Scientist: The target is an MGMT family protein.

Target sequence: MAEKKTGLLFQCIYTLVKQIPPGYVCSYGCLAQKVGCTARTVGFALSALPARNDVPWQRIVNSRGMISPRADGGRHQLQRDLLEIEGVCFDGTNRIDLIAHGWNFP

Starting minibinder sequence: QQPSESGASSKYLRILARLQHMIEQVDNAVEQVIRHLREKGVSSEEKERRLREKGERIKRRLFEEALRALQ

Folding the sequences together gives this model.
Amino acid sequence: MAEKKTGLLFQCIYTLVKQIPPGYVCSYGCLAQKVGCTARTVGFALSALPARNDVPWQRIVNSRGMISPRADGGRHQLQRDLLEIEGVCFDGTNRIDLIAHGWNFP
Amino acid sequence: QQPSESGASSKYLRILARLQHMIEQVDNAVEQVIRHLREKGVSSEEKERRLREKGERIKRRLFEEALRALQ
Repeated sequence: MAEKKTGLLFQCIYTLVKQIPPGYVCSYGCLAQKVGCTARTVGFALSALPARNDVPWQRIVNSRGMISPRADGGRHQLQRDLLEIEGVCFDGTNRIDLIAHGWNFP
Repeated sequence: QQPSESGASSKYLRILARLQHMIEQVDNAVEQVIRHLREKGVSSEEKERRLREKGERIKRRLFEEALRALQ
């Protein structure tokens, strides 16, 4: 059924996100390509995380290395804070260098 | 005629729960990075102190934002 397939897809997304170590990031598009879904679906999966979770959602950024506004709006600043704690640097245009910080899944 | 939740009371609980969750995320992130640095043998007292101070500044900002939302 569509609901079961969606649940398995979200679990796959979360499993891959958990593999990203602190100080590294991955774009929605690159993660989506690895999973076999769309970047929009990755965004939905991250938005569906319960308040208490162990998925490092902060490590997913857009293809320009920027933090995108989310539906809840309030997580934009928190995401930046968490990434800076991890040692991720933002340049003068608020971009992360994806060559320096980008994660390559094995 | 009384059983419905107060809108103000429900808002309070939502805002406080969200604040608690965000504070936990900050504390967990700081702890995870410190553990990671120690495991790699590259931690120092100064690095750990800076990380903890950064976490405290972020949590203070989050608290101030929650106070504004309650008003």

All structures and binding effects here are computed predictions, not measurements.

How does replacing binder Val30 with Asn, in helix 1, fare?

Colleague: It ranks worse than the starting design, which remains our baseline. Val30 rests against target Ile85, while Asn hardly reaches it. A polar amide is probably a poor partner for that hydrophobic side chain.

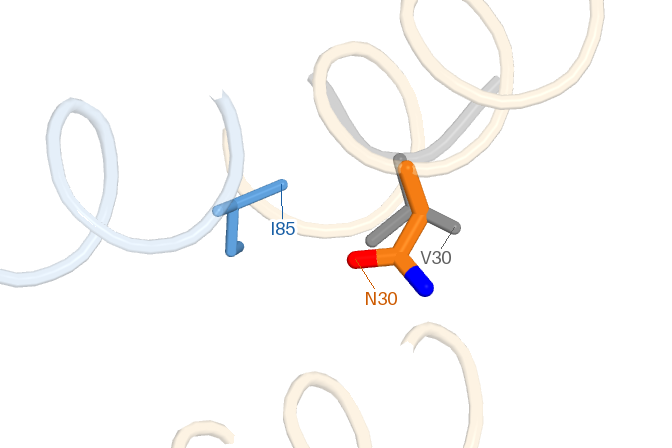
Binder Val30 to Asn beside target Ile85, with the old side chain gray, the new one orange and the target blue. Each close-up shows one of several predicted models, with close polar atoms joined by dashes; a bond that most other predictions lack is treated as absent in the text.

Scientist: What about Val33 to Ile, a turn further along?

Colleague: Predicted binding is weaker, so Val stays. Val33 contacts target Ile85 and Glu86. Ile keeps Glu86 but trades Ile85 for target Pro22, which binder Gln32 stops touching. The extra methyl group may be awkward to fit here.

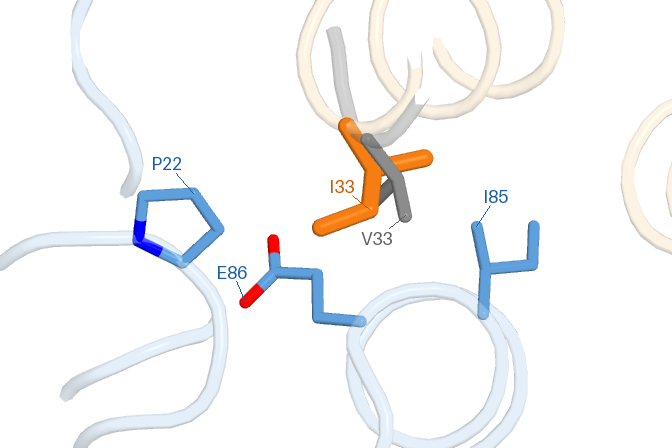
Binder Val33 to Ile, with target Pro22, Ile85 and Glu86.

Scientist: Suppose a design combines Gln25 to Trp, Ala29 to Pro, Leu51 to Tyr and Leu62 to Arg?

Colleague: That ranks far worse. In the baseline, Gln25 hydrogen-bonds to target Trp57, Ala29 and Leu51 meet target Ile85, and Leu62 grazes target Leu78. The variant cannot be placed reliably, so its contacts are unknown. Proline could disrupt helix 1, but its effect isn't isolated.

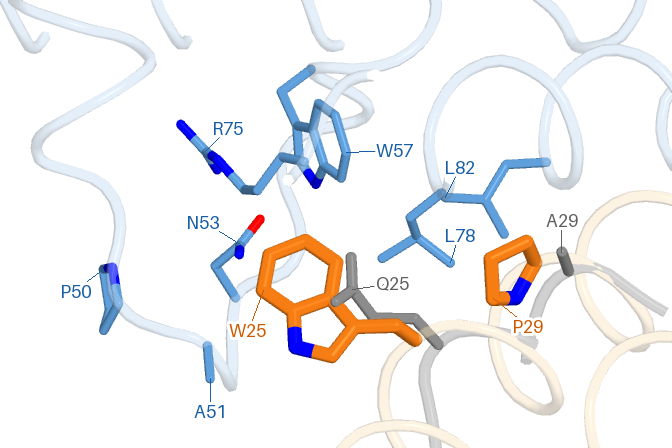
Binder Gln25 to Trp and Ala29 to Pro, with target residues including Trp57, Leu78 and Leu82.

Scientist: And Ser10 to Ala, Arg18 to Thr, His21 to Asn and Lys54 to Leu?

Colleague: Predicted affinity is much lower, and the binding geometry is uncertain. Ser10 and Arg18 originally make little or no contact, while His21 lies against target Ala51 and Arg52. Lys54, in helix 2, touches target Ile85 and hydrogen-bonds to the backbone of target Glu84. A Leu side chain cannot make that bond, which may contribute.

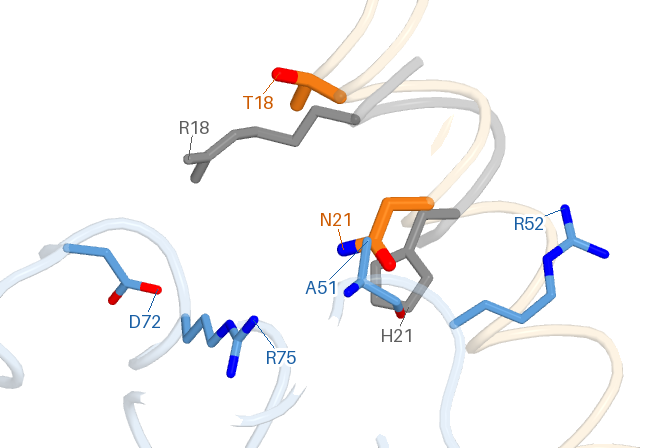
Binder His21 to Asn and Arg18 to Thr, overlaid on the baseline pose, with target Ala51, Arg52, Asp72 and Arg75.

Scientist: What happens with Arg18 to Glu, Met22 to Lys, Val33 to Leu and Arg61 to Asp?

Colleague: The design is predicted to bind far more weakly. Arg61 touches target Gln77 and forms a salt bridge with target Asp81; Asp does neither. Lys22 keeps Met's contact with target Leu78, but brings a charge to a hydrophobic partner. Leu33 swaps target Glu86 for Pro22. The charge changes are plausible causes, though their shares can't be separated.

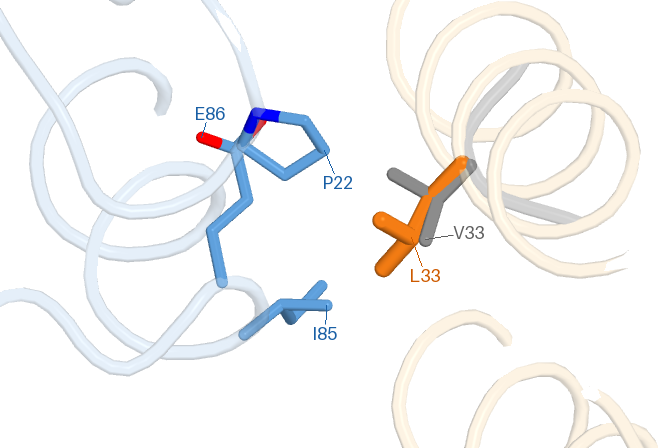
Binder Val33 to Leu, with the old binder overlaid on the new pose, near target Pro22, Ile85 and Glu86.

Scientist: How about Glu24 to Asp, Ala29 to Ser, Leu51 to Phe and Lys54 to Val?

Colleague: It ranks much worse. The shorter Asp24 loses the salt bridge to target Arg52, and Val54 loses the bond to target Glu84. Phe51 still meets target Ile85, but Ser29 and Val54 only brush it. Polar links and packing seem to suffer together.

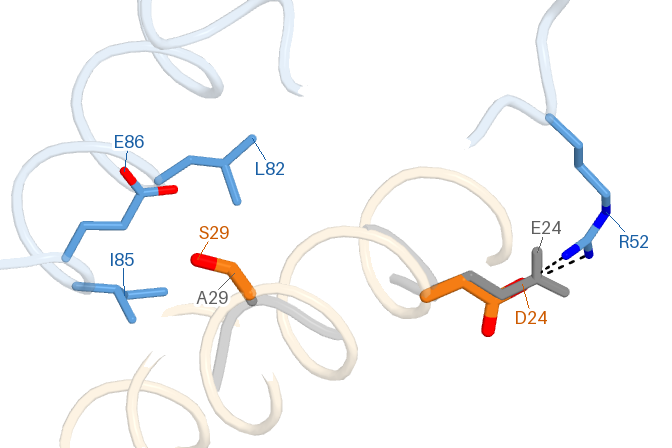
Binder Ala29 to Ser and Glu24 to Asp, with target Arg52, Leu82, Ile85 and Glu86.

Scientist: What of Met22 to Ile, Val30 to Ile, Val33 to Ala and His36 to Arg, all in helix 1?

Colleague: Predicted affinity is about the same, so the baseline stays. Ile22 and Ile30 preserve the contacts with target Leu78 and Ile85. Ala33 loses target Glu86, but Arg36 hydrogen-bonds to its backbone and settles against target Pro22. Binder Lys54 gains a salt bridge to target Glu84, while binder Gln25 loses its bond to target Trp57. Gains and losses may cancel.

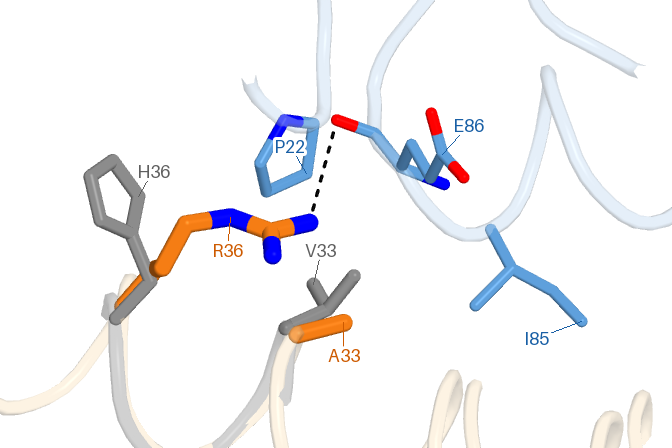
Binder His36 to Arg and Val33 to Ala, with the old binder overlaid on the new pose, near target Pro22, Ile85 and Glu86.

Scientist: And Ala29 to Leu, Val33 to Leu, Leu51 to Met and Lys54 to Ser?

Colleague: Predicted binding is far weaker. Leu29 contacts target Leu82 in place of Ile85, and binder Met51 and Val30 no longer sit snugly against Ile85 either. Ser54 lacks the bond to target Glu84. Leu33 adds target Pro22, apparently too little to compensate.

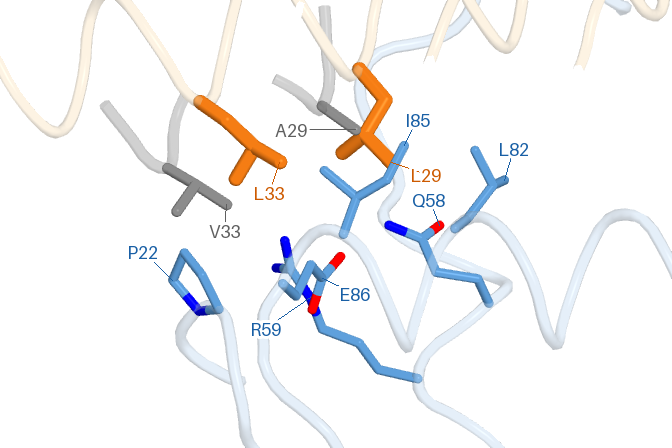
Binder Val33 to Leu and Ala29 to Leu, with target residues including Pro22, Leu82, Ile85 and Glu86.

Scientist: Where does a design with Gln25 to Met, Val26 to Ala, Val30 to Ala and Leu51 to Met land?

Colleague: It ranks far worse, with no dependable model of the complex. Met cannot reproduce Gln25's amide bonding to target Trp57, and the other replacements alter side chains around target Ile85. Trimming both valines might leave that area loosely filled.

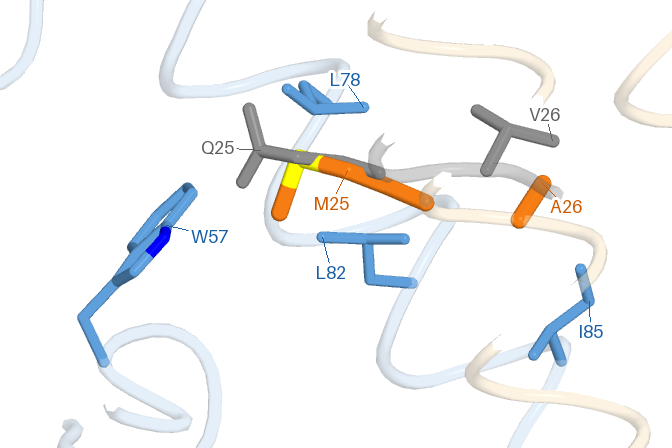
Binder Gln25 to Met and Val26 to Ala, with target Trp57, Leu78, Leu82 and Ile85.

Scientist: What does Val26 to Ala do alone?

Colleague: Predicted affinity is far lower. Val26 only skims target Leu78, Leu82 and Ile85. Ala loses the Leu78 contact, and binder Gln25 loses its bond to target Trp57. That hardly explains so large a drop, since the same bond disappears in the Arg36 design. Val26 may help shape the surrounding packing.

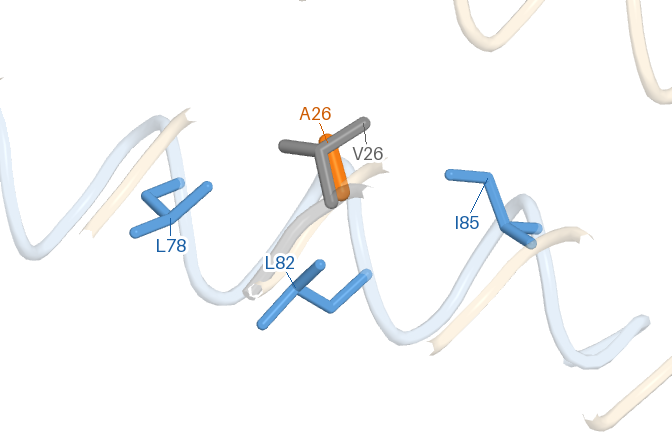
Binder Val26 to Ala, with target Leu78, Leu82 and Ile85.

Scientist: How do Arg18 to Thr, His21 to Asn, Lys54 to Leu and Leu67 to Glu fare together?

Colleague: They rank much worse, and the binder's placement is unresolved. Leu67 has no lasting target contact in the baseline. The other replacements also occur in the Ser10 to Ala design, so the cause probably lies among them, perhaps in removing Lys54's bond to target Glu84.

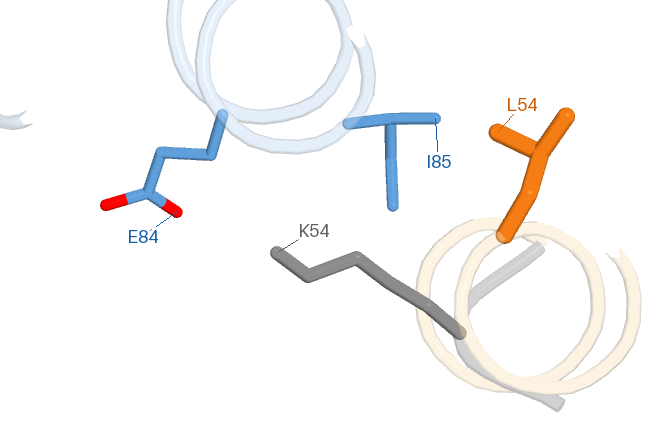
Binder Lys54 to Leu, with target Glu84 and Ile85.

Scientist: What about Val26 to Lys?

Colleague: It is predicted to bind much more weakly. Lys makes fuller contact with target Ile85 than Val does, but binder Ala29 loses its own contact there. Taken with the Ala result, this suggests that position 26 needs a medium-sized hydrophobic side chain.

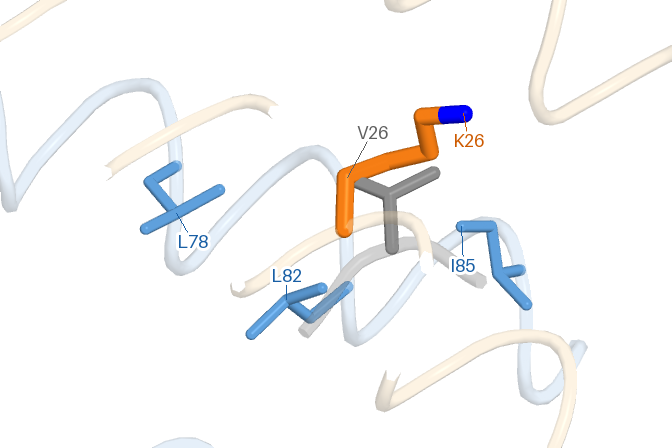
Binder Val26 to Lys, with target Leu78, Leu82 and Ile85.

Scientist: And Gln32 to Glu, Val33 to Thr, Arg50 to Gln and Lys54 to Leu?

Colleague: That ranks far worse, and its contacts can't be trusted. In the baseline, Gln32 touches target Pro22 and hydrogen-bonds to target Arg59, Val33 meets target Ile85 and Glu86, and Arg50 has no regular target partner. Lys54 is again a suspect, but it changes along with the others.

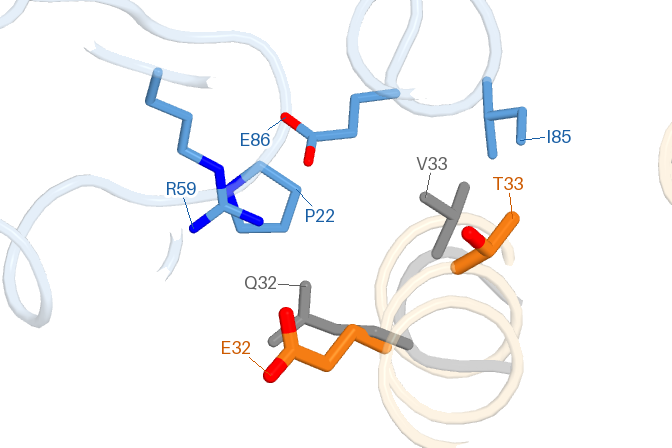
Binder Gln32 to Glu and Val33 to Thr, overlaid on the baseline pose, with target Pro22, Arg59, Ile85 and Glu86.

Scientist: What does Lys54 to Ile do by itself?

Colleague: Predicted binding is far weaker. Ile still meets target Ile85 but cannot bond to the backbone of target Glu84. Binder Ala29 and Val30 come away from Ile85, while binder Gln25 picks up target Ala51, Leu78 and Leu82. Lysine's long reach and terminal amine may hold the binder in position, which fits every replacement there.

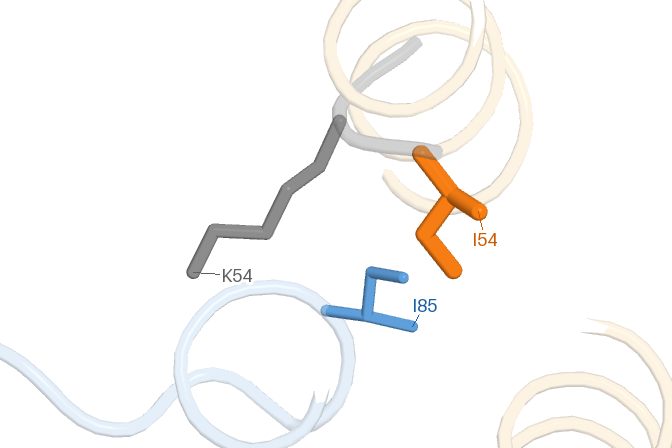
Binder Lys54 to Ile, with the old binder overlaid on the new pose, beside target Ile85.

Scientist: And Ala29 to Leu alone?

Colleague: It ranks about the same, so Ala stays. Leu keeps target Ile85 and adds Leu82 and Glu86. Binder Gln25 exchanges its hydrogen bond to target Trp57 for packing against Trp57 and Leu82. There seems to be room for a larger hydrophobic residue, with no net benefit.

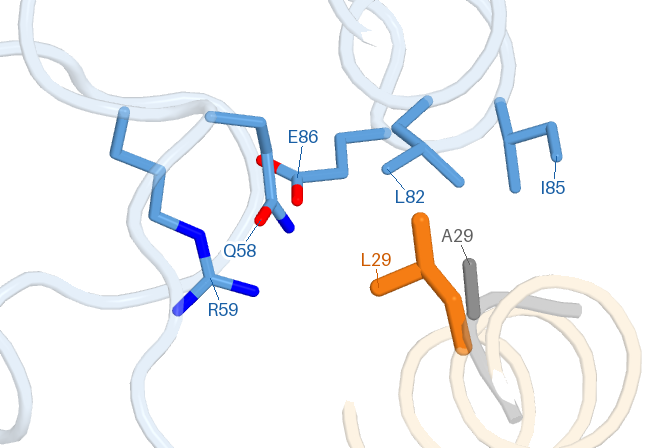
Binder Ala29 to Leu, with target residues including Leu82, Ile85 and Glu86.

Scientist: How does Arg61 to Tyr, in helix 2, compare?

Colleague: Predicted affinity is lower. Tyr only grazes target Gln77 and cannot replace the salt bridge to target Asp81. As in the design carrying Asp61, losing a long, positive side chain opposite that acid probably matters.

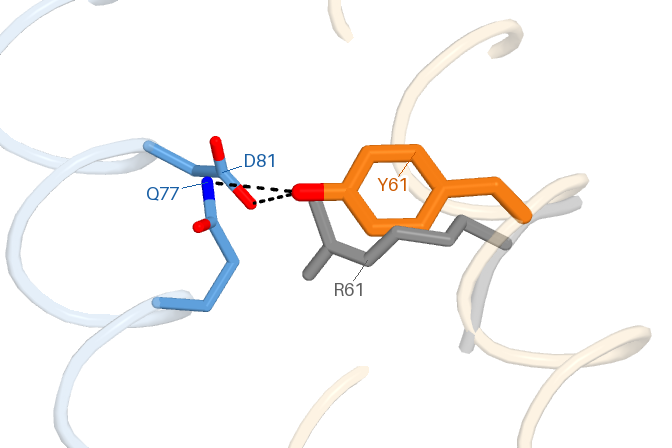
Binder Arg61 to Tyr, with target Gln77 and Asp81.

Scientist: What about Val33 to Thr alone?

Colleague: It ranks better and becomes the baseline. Thr keeps target Glu86 and gives up Ile85. Binder Gln25 gains packing against target Trp57 and Leu82, while binder Gln32 leaves target Pro22. Thr is about Val's size, and its hydroxyl may suit an acidic neighbor, though no hydrogen bond to it appears. The earlier design containing Thr33 probably suffers from its other replacements.

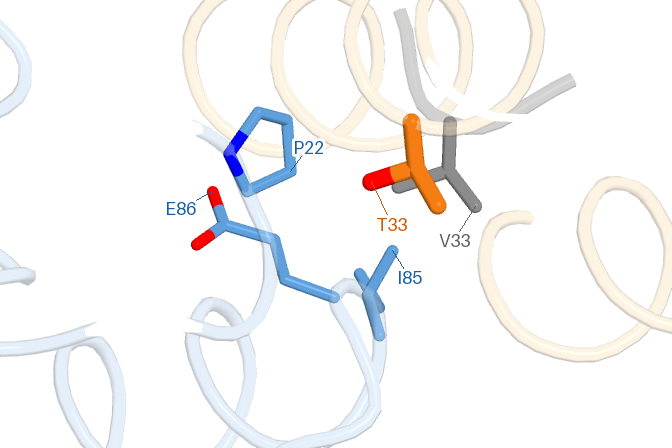
Binder Val33 to Thr, with target Pro22, Ile85 and Glu86.

Scientist: On that baseline, what about Arg18 to Lys, His21 to Asn, Gln32 to Asn and His36 to Phe?

Colleague: The design is predicted to bind more tightly, and all four are carried forward. Asn21 keeps His's contact with target Ala51 and adds a hydrogen bond to its backbone. Phe36 lies against target Pro21 and Pro22, as His does in the Thr33 baseline, and its less polar ring may suit them better. Asn32 loses the bond to target Arg59, position 18 still has no stable contact, and binder Arg61 gains contact with target Gln77. No single replacement can take the credit.

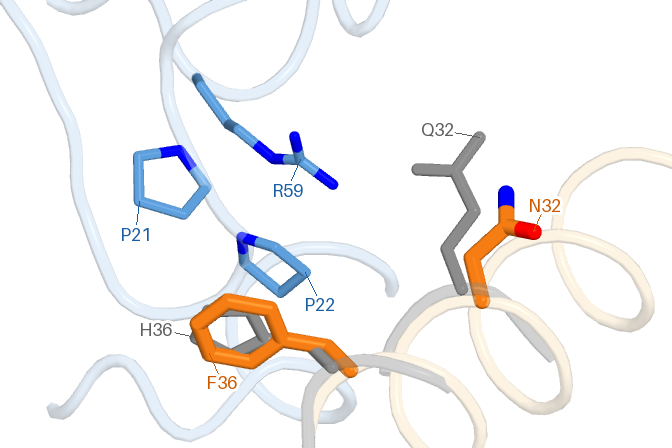
Binder His36 to Phe and Gln32 to Asn, with target Pro21, Pro22 and Arg59.

Scientist: And Phe36 to Tyr?

Colleague: Predicted affinity is essentially unchanged, so Phe stays. Either ring covers target Pro21 and Pro22, although with Tyr, binder Arg61 loses target Gln77. The added hydroxyl seems to offer little.

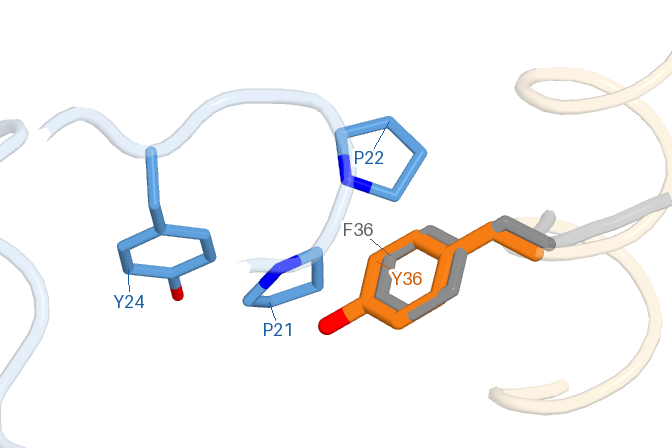
Binder Phe36 to Tyr, with target Pro21, Pro22 and Tyr24.

Scientist: Which design is best overall?

Colleague: The one combining Arg18 to Lys, His21 to Asn, Gln32 to Asn, Val33 to Thr and His36 to Phe. It ranks far better than the start, and its interface is predicted with confidence.

Final sequence: QQPSESGASSKYLRILAKLQNMIEQVDNAVENTIRFLREKGVSSEEKERRLREKGERIKRRLFEEALRALQ

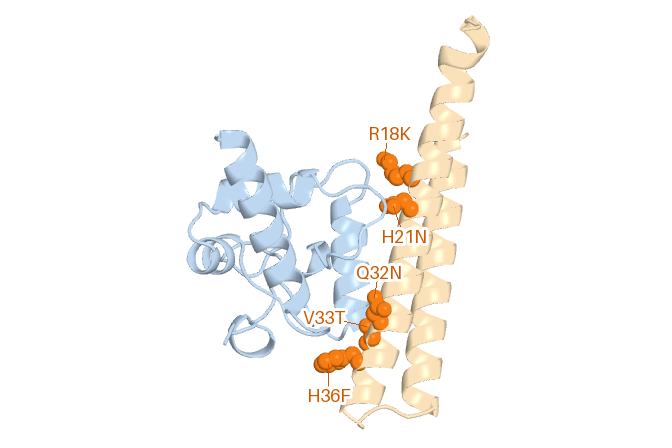
The final complex, with the target pale blue, the binder pale orange and side chains that differ from the start as orange spheres.

Scientist: So what does this target want from a binder?

Colleague: The predictions favor hydrophobic side chains around target Ile85, supplied by binder Ala29, Val30, Leu51 and Ile58, with Met22 against target Leu78. They also favor keeping binder Val26, despite its light contacts.

Polar links surround that patch. Single replacements support binder Lys54 at the backbone of target Glu84 and binder Arg61 opposite target Asp81. Binder Asn21, Glu24 and Gln25 pair with target Ala51, Arg52 and Trp57 respectively, though their individual value is less certain. Further along helix 1, the predictions favor a small polar Thr at 33 and accept Phe or Tyr at 36 against target Pro21 and Pro22.

They disfavor Ala or Lys at binder position 26, Asn at 30, the bulkier Ile at 33, and giving up the long, positive side chains at 54 and 61.